User: I have two sequences and want to know what makes the second bind the first better.
Target, a small ubiquitin-related modifier (SUMO) from the alga Closterium: MAEGKQAKVEAITLKVVAQDGTEVSFKVKPKTKFSKLFQAYSDRKGFKLDTMRFLYHGDRVLGDNTPAELGIEDNDHIEVMVEQLGGGRHSQQQYLVR
Starting antibody Fv, heavy chain then light chain: VH: EVQLVESGGGVVQPGGSLRLSCVASGFTDIRNGANWVRQAPGKGLEWVAFVNHKGNVKYYAESVRGRFTISRDDSKNTVFLQMDSLRPEDTAIYYCAKKDYQKIRGLILEEGDHWGQGTLVTVSS VL: QSALTQPASVSGSPGQSITISCTGTSSDDYSIEYVSWYRQHPGEAPKAIIFDNSYRASGISNRFSGSKFGNTASLTISGLQAEDEADYYCAAEAAKMKRLFGGGTKVTVL

This is the structural model for those sequences.
Amino acid sequence: MAEGKQAKVEAITLKVVAQDGTEVSFKVKPKTKFSKLFQAYSDRKGFKLDTMRFLYHGDRVLGDNTPAELGIEDNDHIEVMVEQLGGGRHSQQQYLVR
Amino acid sequence: EVQLVESGGGVVQPGGSLRLSCVASGFTDIRNGANWVRQAPGKGLEWVAFVNHKGNVKYYAESVRGRFTISRDDSKNTVFLQMDSLRPEDTAIYYCAKKDYQKIRGLILEEGDHWGQGTLVTVSS
Amino acid sequence: QSALTQPASVSGSPGQSITISCTGTSSDDYSIEYVSWYRQHPGEAPKAIIFDNSYRASGISNRFSGSKFGNTASLTISGLQAEDEADYYCAAEAAKMKRLFGGGTKVTVL
């Protein structure tokens, strides 16, 4: 399966999961900068870019990163922490039991 | 409690090799990236290398690229740094650093890096 | 030469507040977006005190606060105490997972 030196540009499906559990799926090419995905997510959900942080397995995803740089594969997910949704905690880890 | 323990440091001649290990324990989820950072005697901190959660993405400081190899073995909760073609300027305490990342009942718990106590590498003739 | 500029030293008397600056250079491709601060007591490993510009790491006193404006981050230590005497490093995330460290600031409590 090593054929294809002149690679087809293959889009991958990347799921963006917010802290409230909602998911939005995007088709992106592996070399597309994440700033494009972040803007698309901002436009769809109405959140301002500067109120969102994107994480891939706990590592921050910067706008200048690409899926290829981070080793992201088809059907991987990225978590987004959105100030307007709450629920996320920095330092002093706590949770409430209902 | 979260703990990182580095080992494998020692004294080696220029041109020699060493393999460092960083064993993680007490982490809720070890599936995130890890870094090596070094500190030469009397100097500041210098980032050395990064490996992602799967081990398939690796980045290096220019000063070590081509000589050092970072890797991980999650079955042993261990991150490695293979150091080849060592030079006197590689003399330093080598630290590993990584976050504990967890999601509990819909909450994302974020925190700063945890660091080990370091292992000393001395490259001298 | 560090990509992040910190003063070499800062001093203060017990009970005072001090501020350590961390400024990114504009001479390369890096932009600083998320700044962390580390404290290192003599003979010890660095310990995280601030991450994501302003969030305190677990177990860190509220006497420590961080902020970022433009290309300059600041660490403020209020109510200065003897145990605050240490070296302090800022760090920033850069593209391609690089981490940039400042040169370090020695804090002396007079």
Where do they meet?

Expert: Nothing here has been measured; structures and effects alike are computed predictions. Residues are numbered straight along each chain. The modelled site on the target runs from the strand at Arg53 to Tyr56, through the loop from His57 to Asn65, to Glu69, Leu70 and Gly71, then Glu73, Asp76, Glu79 and Met81. It mixes an acidic stretch with two arginines, Arg53 and Arg60. Heavy CDR-H2 covers the acidic stretch: Lys54 forms salt bridges with target Glu73 and Asp76, and Asn52 hydrogen-bonds to the backbone of Leu70. Heavy CDR-H3 reaches Glu79, Met81 and Arg53. On the light chain, Tyr34 and Asp52 meet the arginines, while Met97 packs against Asp59 and Leu70. This antibody is the first reference.

User: Take heavy N56R/V57Y with light A94D. How does that variant do?

Expert: It is a predicted loss, so the reference stays. In CDR-H2, Asn56 only grazes target Gly71 and Glu73, while Val57 packs against Glu69. Ala94, in light CDR-L3, lies near Leu62. The model gives no reliable placement for the replacements. Arg56 should suit nearby Glu73 by charge, so a likelier problem is the bulk of Tyr57, though the variant can't separate the three.

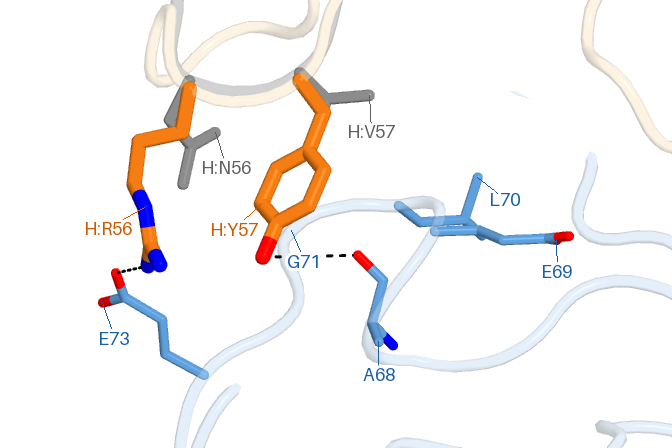
Heavy N56R and V57Y near target Glu69, Leu70, Gly71 and Glu73, with the old side chains gray, the new ones orange and the target's residues blue. Throughout, dashed lines are the polar contacts of just the one model drawn; the text counts only contacts that most of the models share.

User: And heavy Y101W/I108L, both in CDR-H3?

Expert: No predicted change, and the reference is kept. Tyr101 packs on target Gly58 and hydrogen-bonds to Glu79; Trp101 packs on Leu55 instead. Ile108 packs on Met81, whereas Leu108 packs on Val97 and pairs backbone to backbone with Tyr95. Heavy Lys103 loses its salt bridge with Glu79, but light Tyr55 gains contact with Glu83. Perhaps these exchanges offset one another, since one large nonpolar or aromatic side chain replaces another.

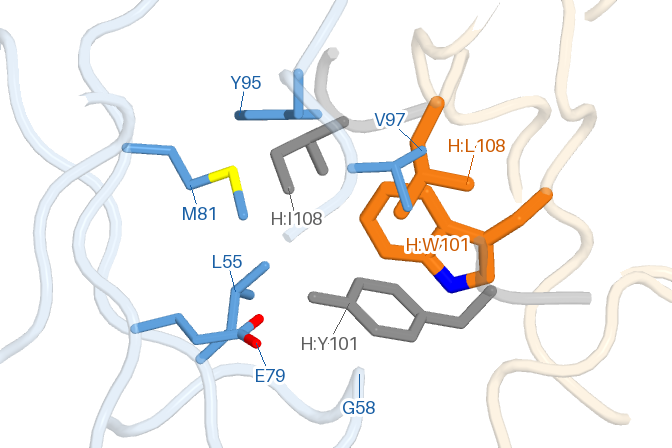
Heavy Y101W and I108L beside target Leu55, Gly58, Glu79, Met81, Tyr95 and Val97.

User: What about the light chain: E33F/Y34E in CDR-L1 and K96R in CDR-L3?

Expert: The variant is a predicted loss and is not carried forward. In the reference, Tyr34 packs on target Arg60 and Leu62, Glu33 lies close to Leu62, and Lys96 packs on Glu69. None of the new side chains has a trustworthy modelled position. K96R keeps the positive charge, and an acid at 34 could even suit Arg60, so the contacts don't explain the result.

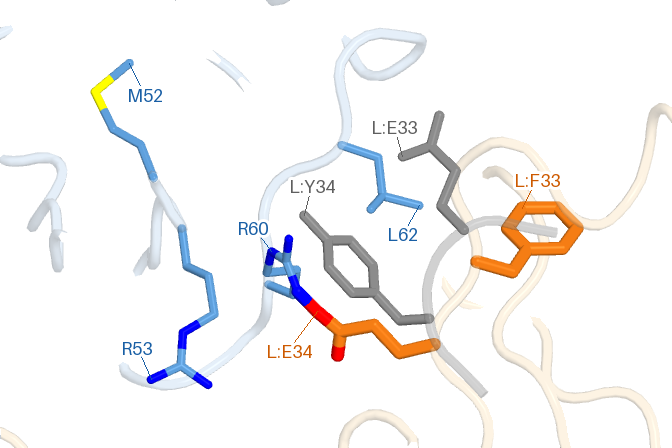
Light E33F and Y34E near target Met52, Arg53, Arg60 and Leu62.

User: Try heavy K54E, with light A57G.

Expert: That gives a predicted loss; the reference doesn't move. Lys54 sits in CDR-H2 with salt bridges to target Glu73 and Asp76 and a hydrogen bond to the backbone of Gly71. Light Ala57, in CDR-L2, has no lasting target contact. Glu54 can't be placed reliably, but a negative charge there would probably be repelled by the two acids.

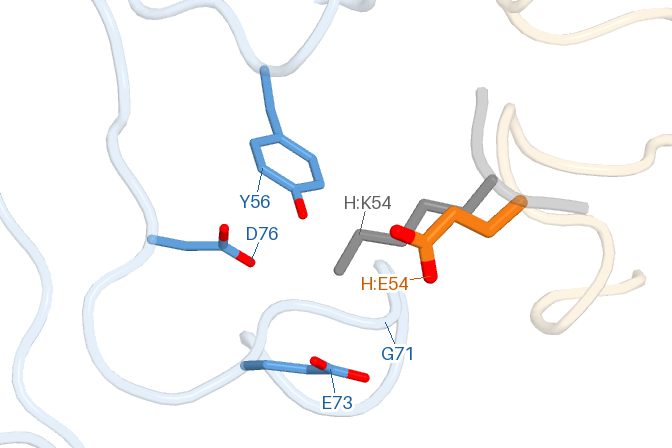
Heavy K54E facing target Tyr56, Gly71, Glu73 and Asp76.

User: Now the same heavy position with its charge kept: K54R, alongside light D29V.

Expert: This one is a predicted gain, and both substitutions enter the reference. Arg54 keeps the salt bridges to target Glu73 and Asp76 and the bond to the backbone of Gly71, then adds a hydrogen bond to Tyr56 and packing on Glu73. Arginine's larger charged group plausibly accounts for the added contacts. Light residue 29, in CDR-L1, has no steady target contact before or after, though its share isn't isolated. Elsewhere, light Tyr34 gains packing on Arg53 and a hydrogen bond to the backbone of Phe54.

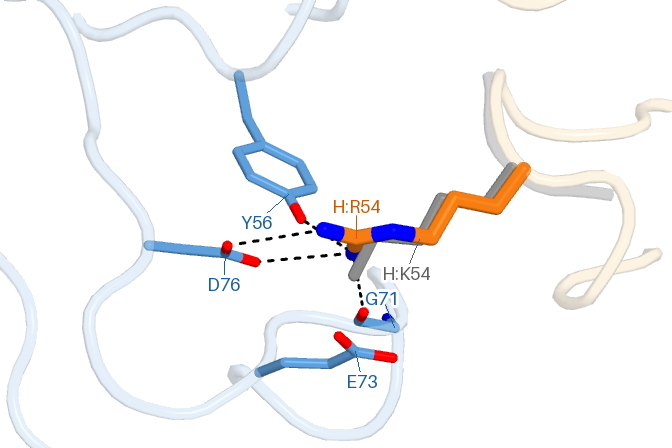
Heavy K54R with target Tyr56, Gly71, Glu73 and Asp76.

User: From that reference, heavy V57A/L109E/E111Y?

Expert: Another predicted gain, and all three are carried forward. In CDR-H3, Leu109 packs on target Tyr95; Glu109 instead forms salt bridges with Arg53 and Arg89 and packs around Met81 and Gly88. Opposite charges probably help there. Glu111 gives up packing on Leu96, and Tyr111 finds no steady partner. In CDR-H2, Ala57 keeps the same light touch on Glu69, Leu70 and Gly71 as Val57. The pose shifts, and heavy Asn56 now hydrogen-bonds to the backbone of Gly71, while heavy Tyr101 loses its bond to Glu79. No single substitution can claim the gain.

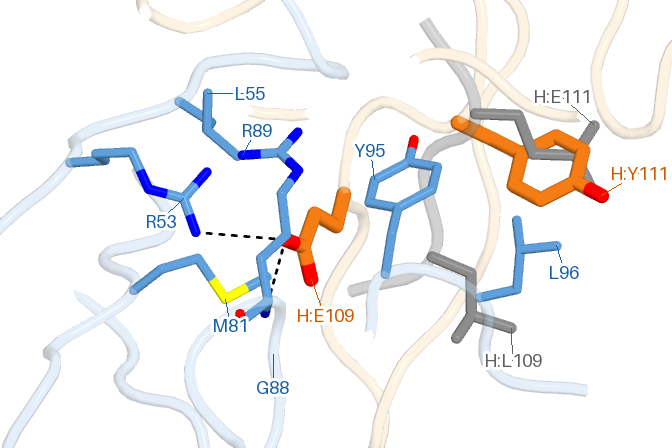
Heavy L109E and E111Y among target Arg53, Met81, Gly88, Arg89, Tyr95 and Leu96.

User: What if heavy L107Q is joined by light K96A/M97G?

Expert: A predicted loss follows, and the reference holds. Heavy Leu107, in CDR-H3, packs on target Ala18, Gln19 and Met81; Gln107 has no steady contact. In CDR-L3, Met97 leaves Asp59 and Leu70 when it becomes glycine, and Ala96 merely brushes Asn65 and Glu69. The likely reason is lost nonpolar surface, shared among the substitutions in a way this variant can't divide.

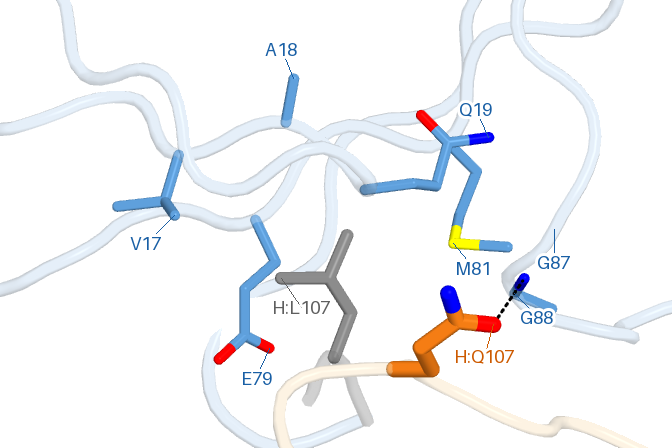
Heavy L107Q near target Ala18, Gln19, Glu79 and Met81.

User: Next, heavy H53S with light F51M.

Expert: The variant takes a large predicted loss, leaving the reference in place. His53, in CDR-H2, packs on target Tyr56 and His57 and hydrogen-bonds to His57. Light Phe51, a framework residue, packs on Arg89. The new side chains have no dependable pose. Serine is small and lacks an aromatic ring, so it probably can't replace histidine's packing, but the effect of F51M isn't separated.

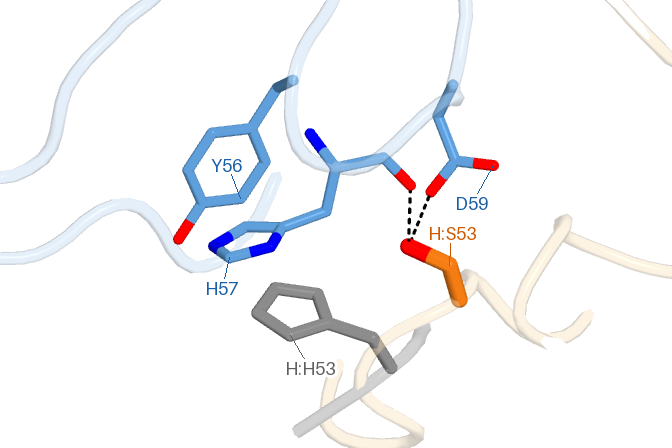
Heavy H53S at target Tyr56, His57 and Asp59.

User: And heavy N52E/L107M/I108L?

Expert: Again a large predicted loss, with no change of reference. Asn52, in CDR-H2, hydrogen-bonds to the backbone of target Leu70. In CDR-H3, Leu107 packs on Ala18, Gln19 and Met81, while Ile108 packs on Glu79 and bonds to it through its own backbone. The replacements can't be placed with confidence. N52E is a reasonable suspect because it brings a negative charge close to Glu69, but the blame remains unproven.

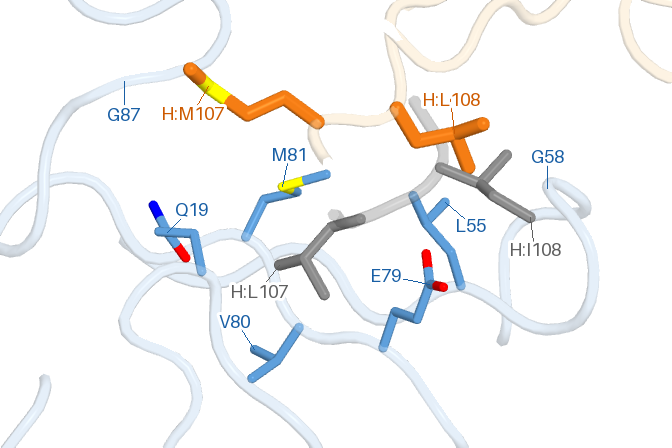
Heavy L107M and I108L laid onto the earlier pose, near target Gln19, Glu79, Val80 and Met81.

User: Consider heavy N56D and light Y55K together.

Expert: They bring a large predicted loss, so neither is adopted. Heavy Asn56 bonds to the backbone of target Gly71 and packs on it; Asp56 instead sits near Glu73, like charge against like. Light Tyr55, in CDR-L2, packs on Arg89, whereas Lys55 forms a salt bridge with Glu83 but lies close to Arg53. Repulsion at either position could contribute, and this variant alone can't say which matters more.

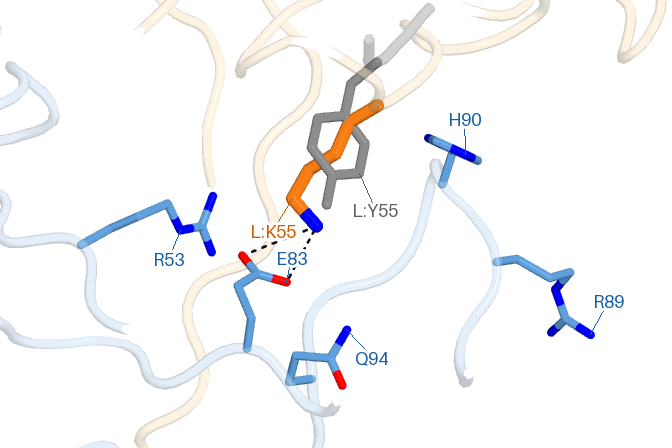
Light Y55K near target Arg53, Glu83, Arg89 and His90.

User: Heavy I108W, with light Y34G?

Expert: Here the prediction is a loss, and the reference remains. Trp108 still packs on target Glu79 and hydrogen-bonds to it, so contacts at 108 don't explain the result. Light Tyr34 packs on Arg60 and Leu62, but Gly34 has no side chain and only skims Arg60. That missing ring may be part of the cost, despite new contacts such as heavy Glu110's salt bridge with Arg53.

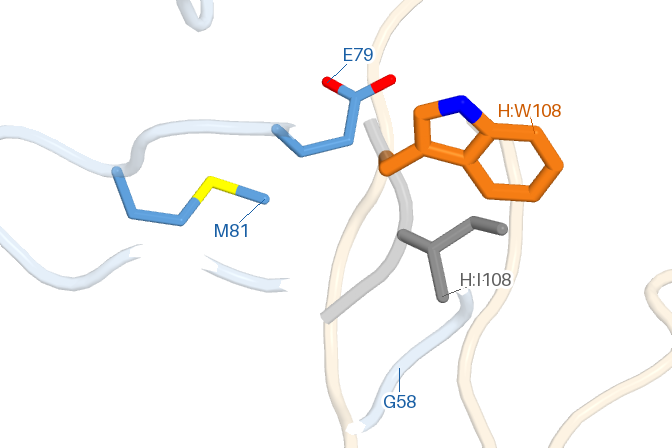
Heavy I108W with target Gly58, Glu79 and Met81.

User: Back to position 54: heavy R54H, plus heavy L107S.

Expert: It comes out as a predicted loss and is set aside. His54 still packs on target Glu73 and Asp76 and hydrogen-bonds to Asp76, but Arg54's salt bridges and its bonds to Tyr56 and the Gly71 backbone are gone. Ser107 also drops Leu107's packing on Ala18, Gln19 and Met81. Histidine's weaker positive charge is a plausible factor, alongside the small polar serine.

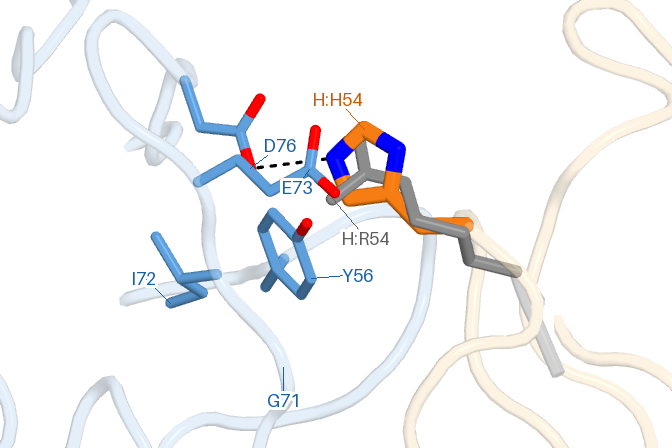
Heavy R54H near target Tyr56, Gly71, Glu73 and Asp76.

User: Then heavy R54E/Y101S?

Expert: Expect a large loss, on this prediction, and an unchanged reference. Arg54's contacts with target Tyr56, Gly71, Glu73 and Asp76 are at stake, as is Tyr101's packing on Gly58 in CDR-H3. Neither replacement has a reliable pose. Glu54 would place negative charge beside acids, the likeliest problem, while Ser101 gives up an aromatic ring.

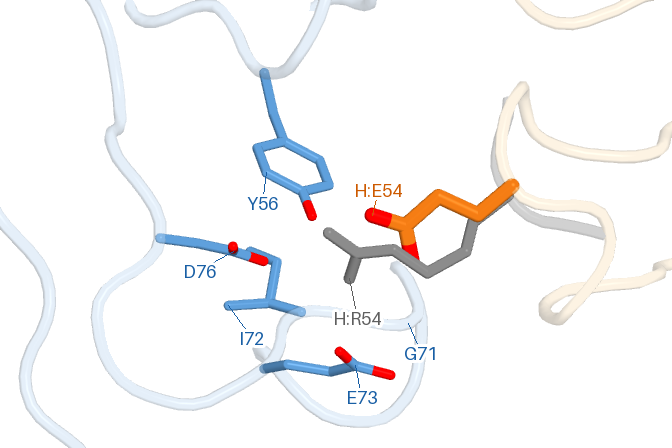
Heavy R54E laid onto the earlier pose, facing target Tyr56, Gly71, Glu73 and Asp76.

User: Heavy I108T, with light Y55K once more?

Expert: Together they yield a predicted gain, and both join the reference. Ile108 packs on target Glu79 and uses its backbone to bond to it; Thr108 hydrogen-bonds to Glu79 and packs on Met81. Threonine's small polar side chain may suit this mixed spot. Light Lys55 trades packing on Arg89 for a salt bridge with Glu83. Since Y55K is tolerated here, N56D looks the likelier culprit in the earlier pairing, though the partners and reference pose differ.

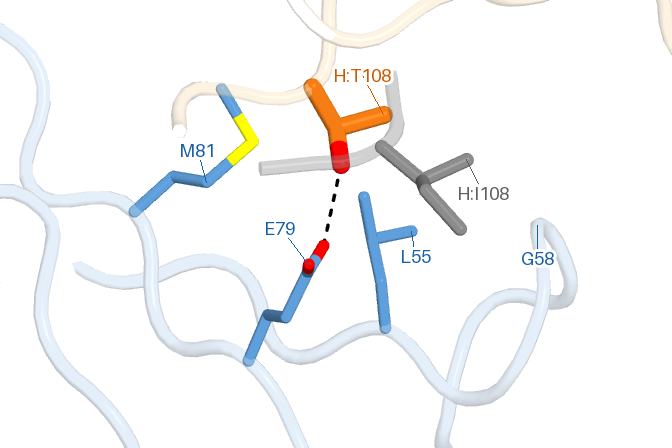
Heavy I108T near target Leu55, Gly58, Glu79 and Met81.

User: And heavy G33S with light A95S?

Expert: This is a predicted gain too, and both substitutions are kept. Gly33, in CDR-H1, barely meets target His57 and Asp59; Ser33 hydrogen-bonds to Asp59, a plausible source of the improvement. Light Ser95, in CDR-L3, keeps Ala95's faint contacts with Leu62, Asp64 and Asn65. Light Lys96 loses its packing on Glu69, evidently without spoiling the prediction.

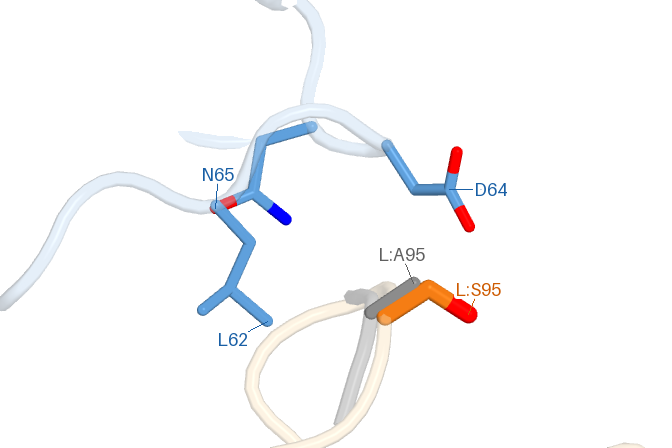
Light A95S beside target Leu62, Asp64 and Asn65.

User: Which design is best overall?

Expert: The last reference, a large predicted gain over the start. It carries heavy G33S/K54R/V57A/I108T/L109E/E111Y and light D29V/Y55K/A95S.
Best design, heavy chain then light chain: VH: EVQLVESGGGVVQPGGSLRLSCVASGFTDIRNSANWVRQAPGKGLEWVAFVNHRGNAKYYAESVRGRFTISRDDSKNTVFLQMDSLRPEDTAIYYCAKKDYQKIRGLTEEYGDHWGQGTLVTVSS VL: QSALTQPASVSGSPGQSITISCTGTSSDVYSIEYVSWYRQHPGEAPKAIIFDNSKRASGISNRFSGSKFGNTASLTISGLQAEDEADYYCAAEASKMKRLFGGGTKVTVL

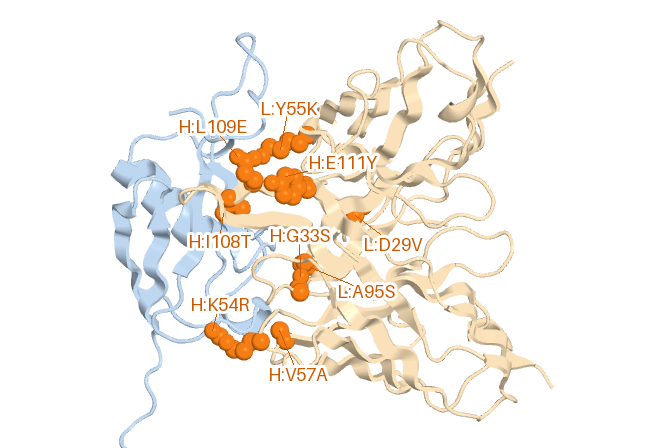
The whole final complex, with the target pale blue, the binder pale orange and the side chains that differ from the start shown as orange spheres.

User: So what does this target want from a binder?

Expert: The predictions favor positive charge at heavy 54, facing target Glu73 and Asp76. Arginine does best there, histidine appears in a loss, and glutamate appears in losses both times. Nearby, they favor keeping heavy Asn52 and Asn56 for the backbones of Leu70 and Gly71, and His53 for Tyr56 and His57. Alanine is accepted at heavy 57, while tyrosine there comes with a loss. Serine at heavy 33 suits Asp59.

In CDR-H3, an aromatic residue at 101 and leucine at 107 look worth keeping: serine at 101, and glutamine, methionine or serine at 107, occur only in losing variants, always with other changes. Threonine at 108 sits in a gain, leucine and tryptophan don't. Lys103 pairs with Glu79, and Glu110 with Arg60. Glu109 arrived with a gain, but its contacts are absent from the final interface, so its value is less certain.

On the light chain, keep Tyr34 against Arg53, Arg60 and Leu62, Asp52 against the arginines, and Met97 against Asp59 and Leu70. Lys55 is tolerated rather than clearly ideal, since it ends up near Arg53 and Arg60. Above all, avoid adding acids opposite Glu69, Glu73 and Asp76, or trimming side chains that fill the contact. Most substitutions were tested in company, so these remain leanings, not proofs.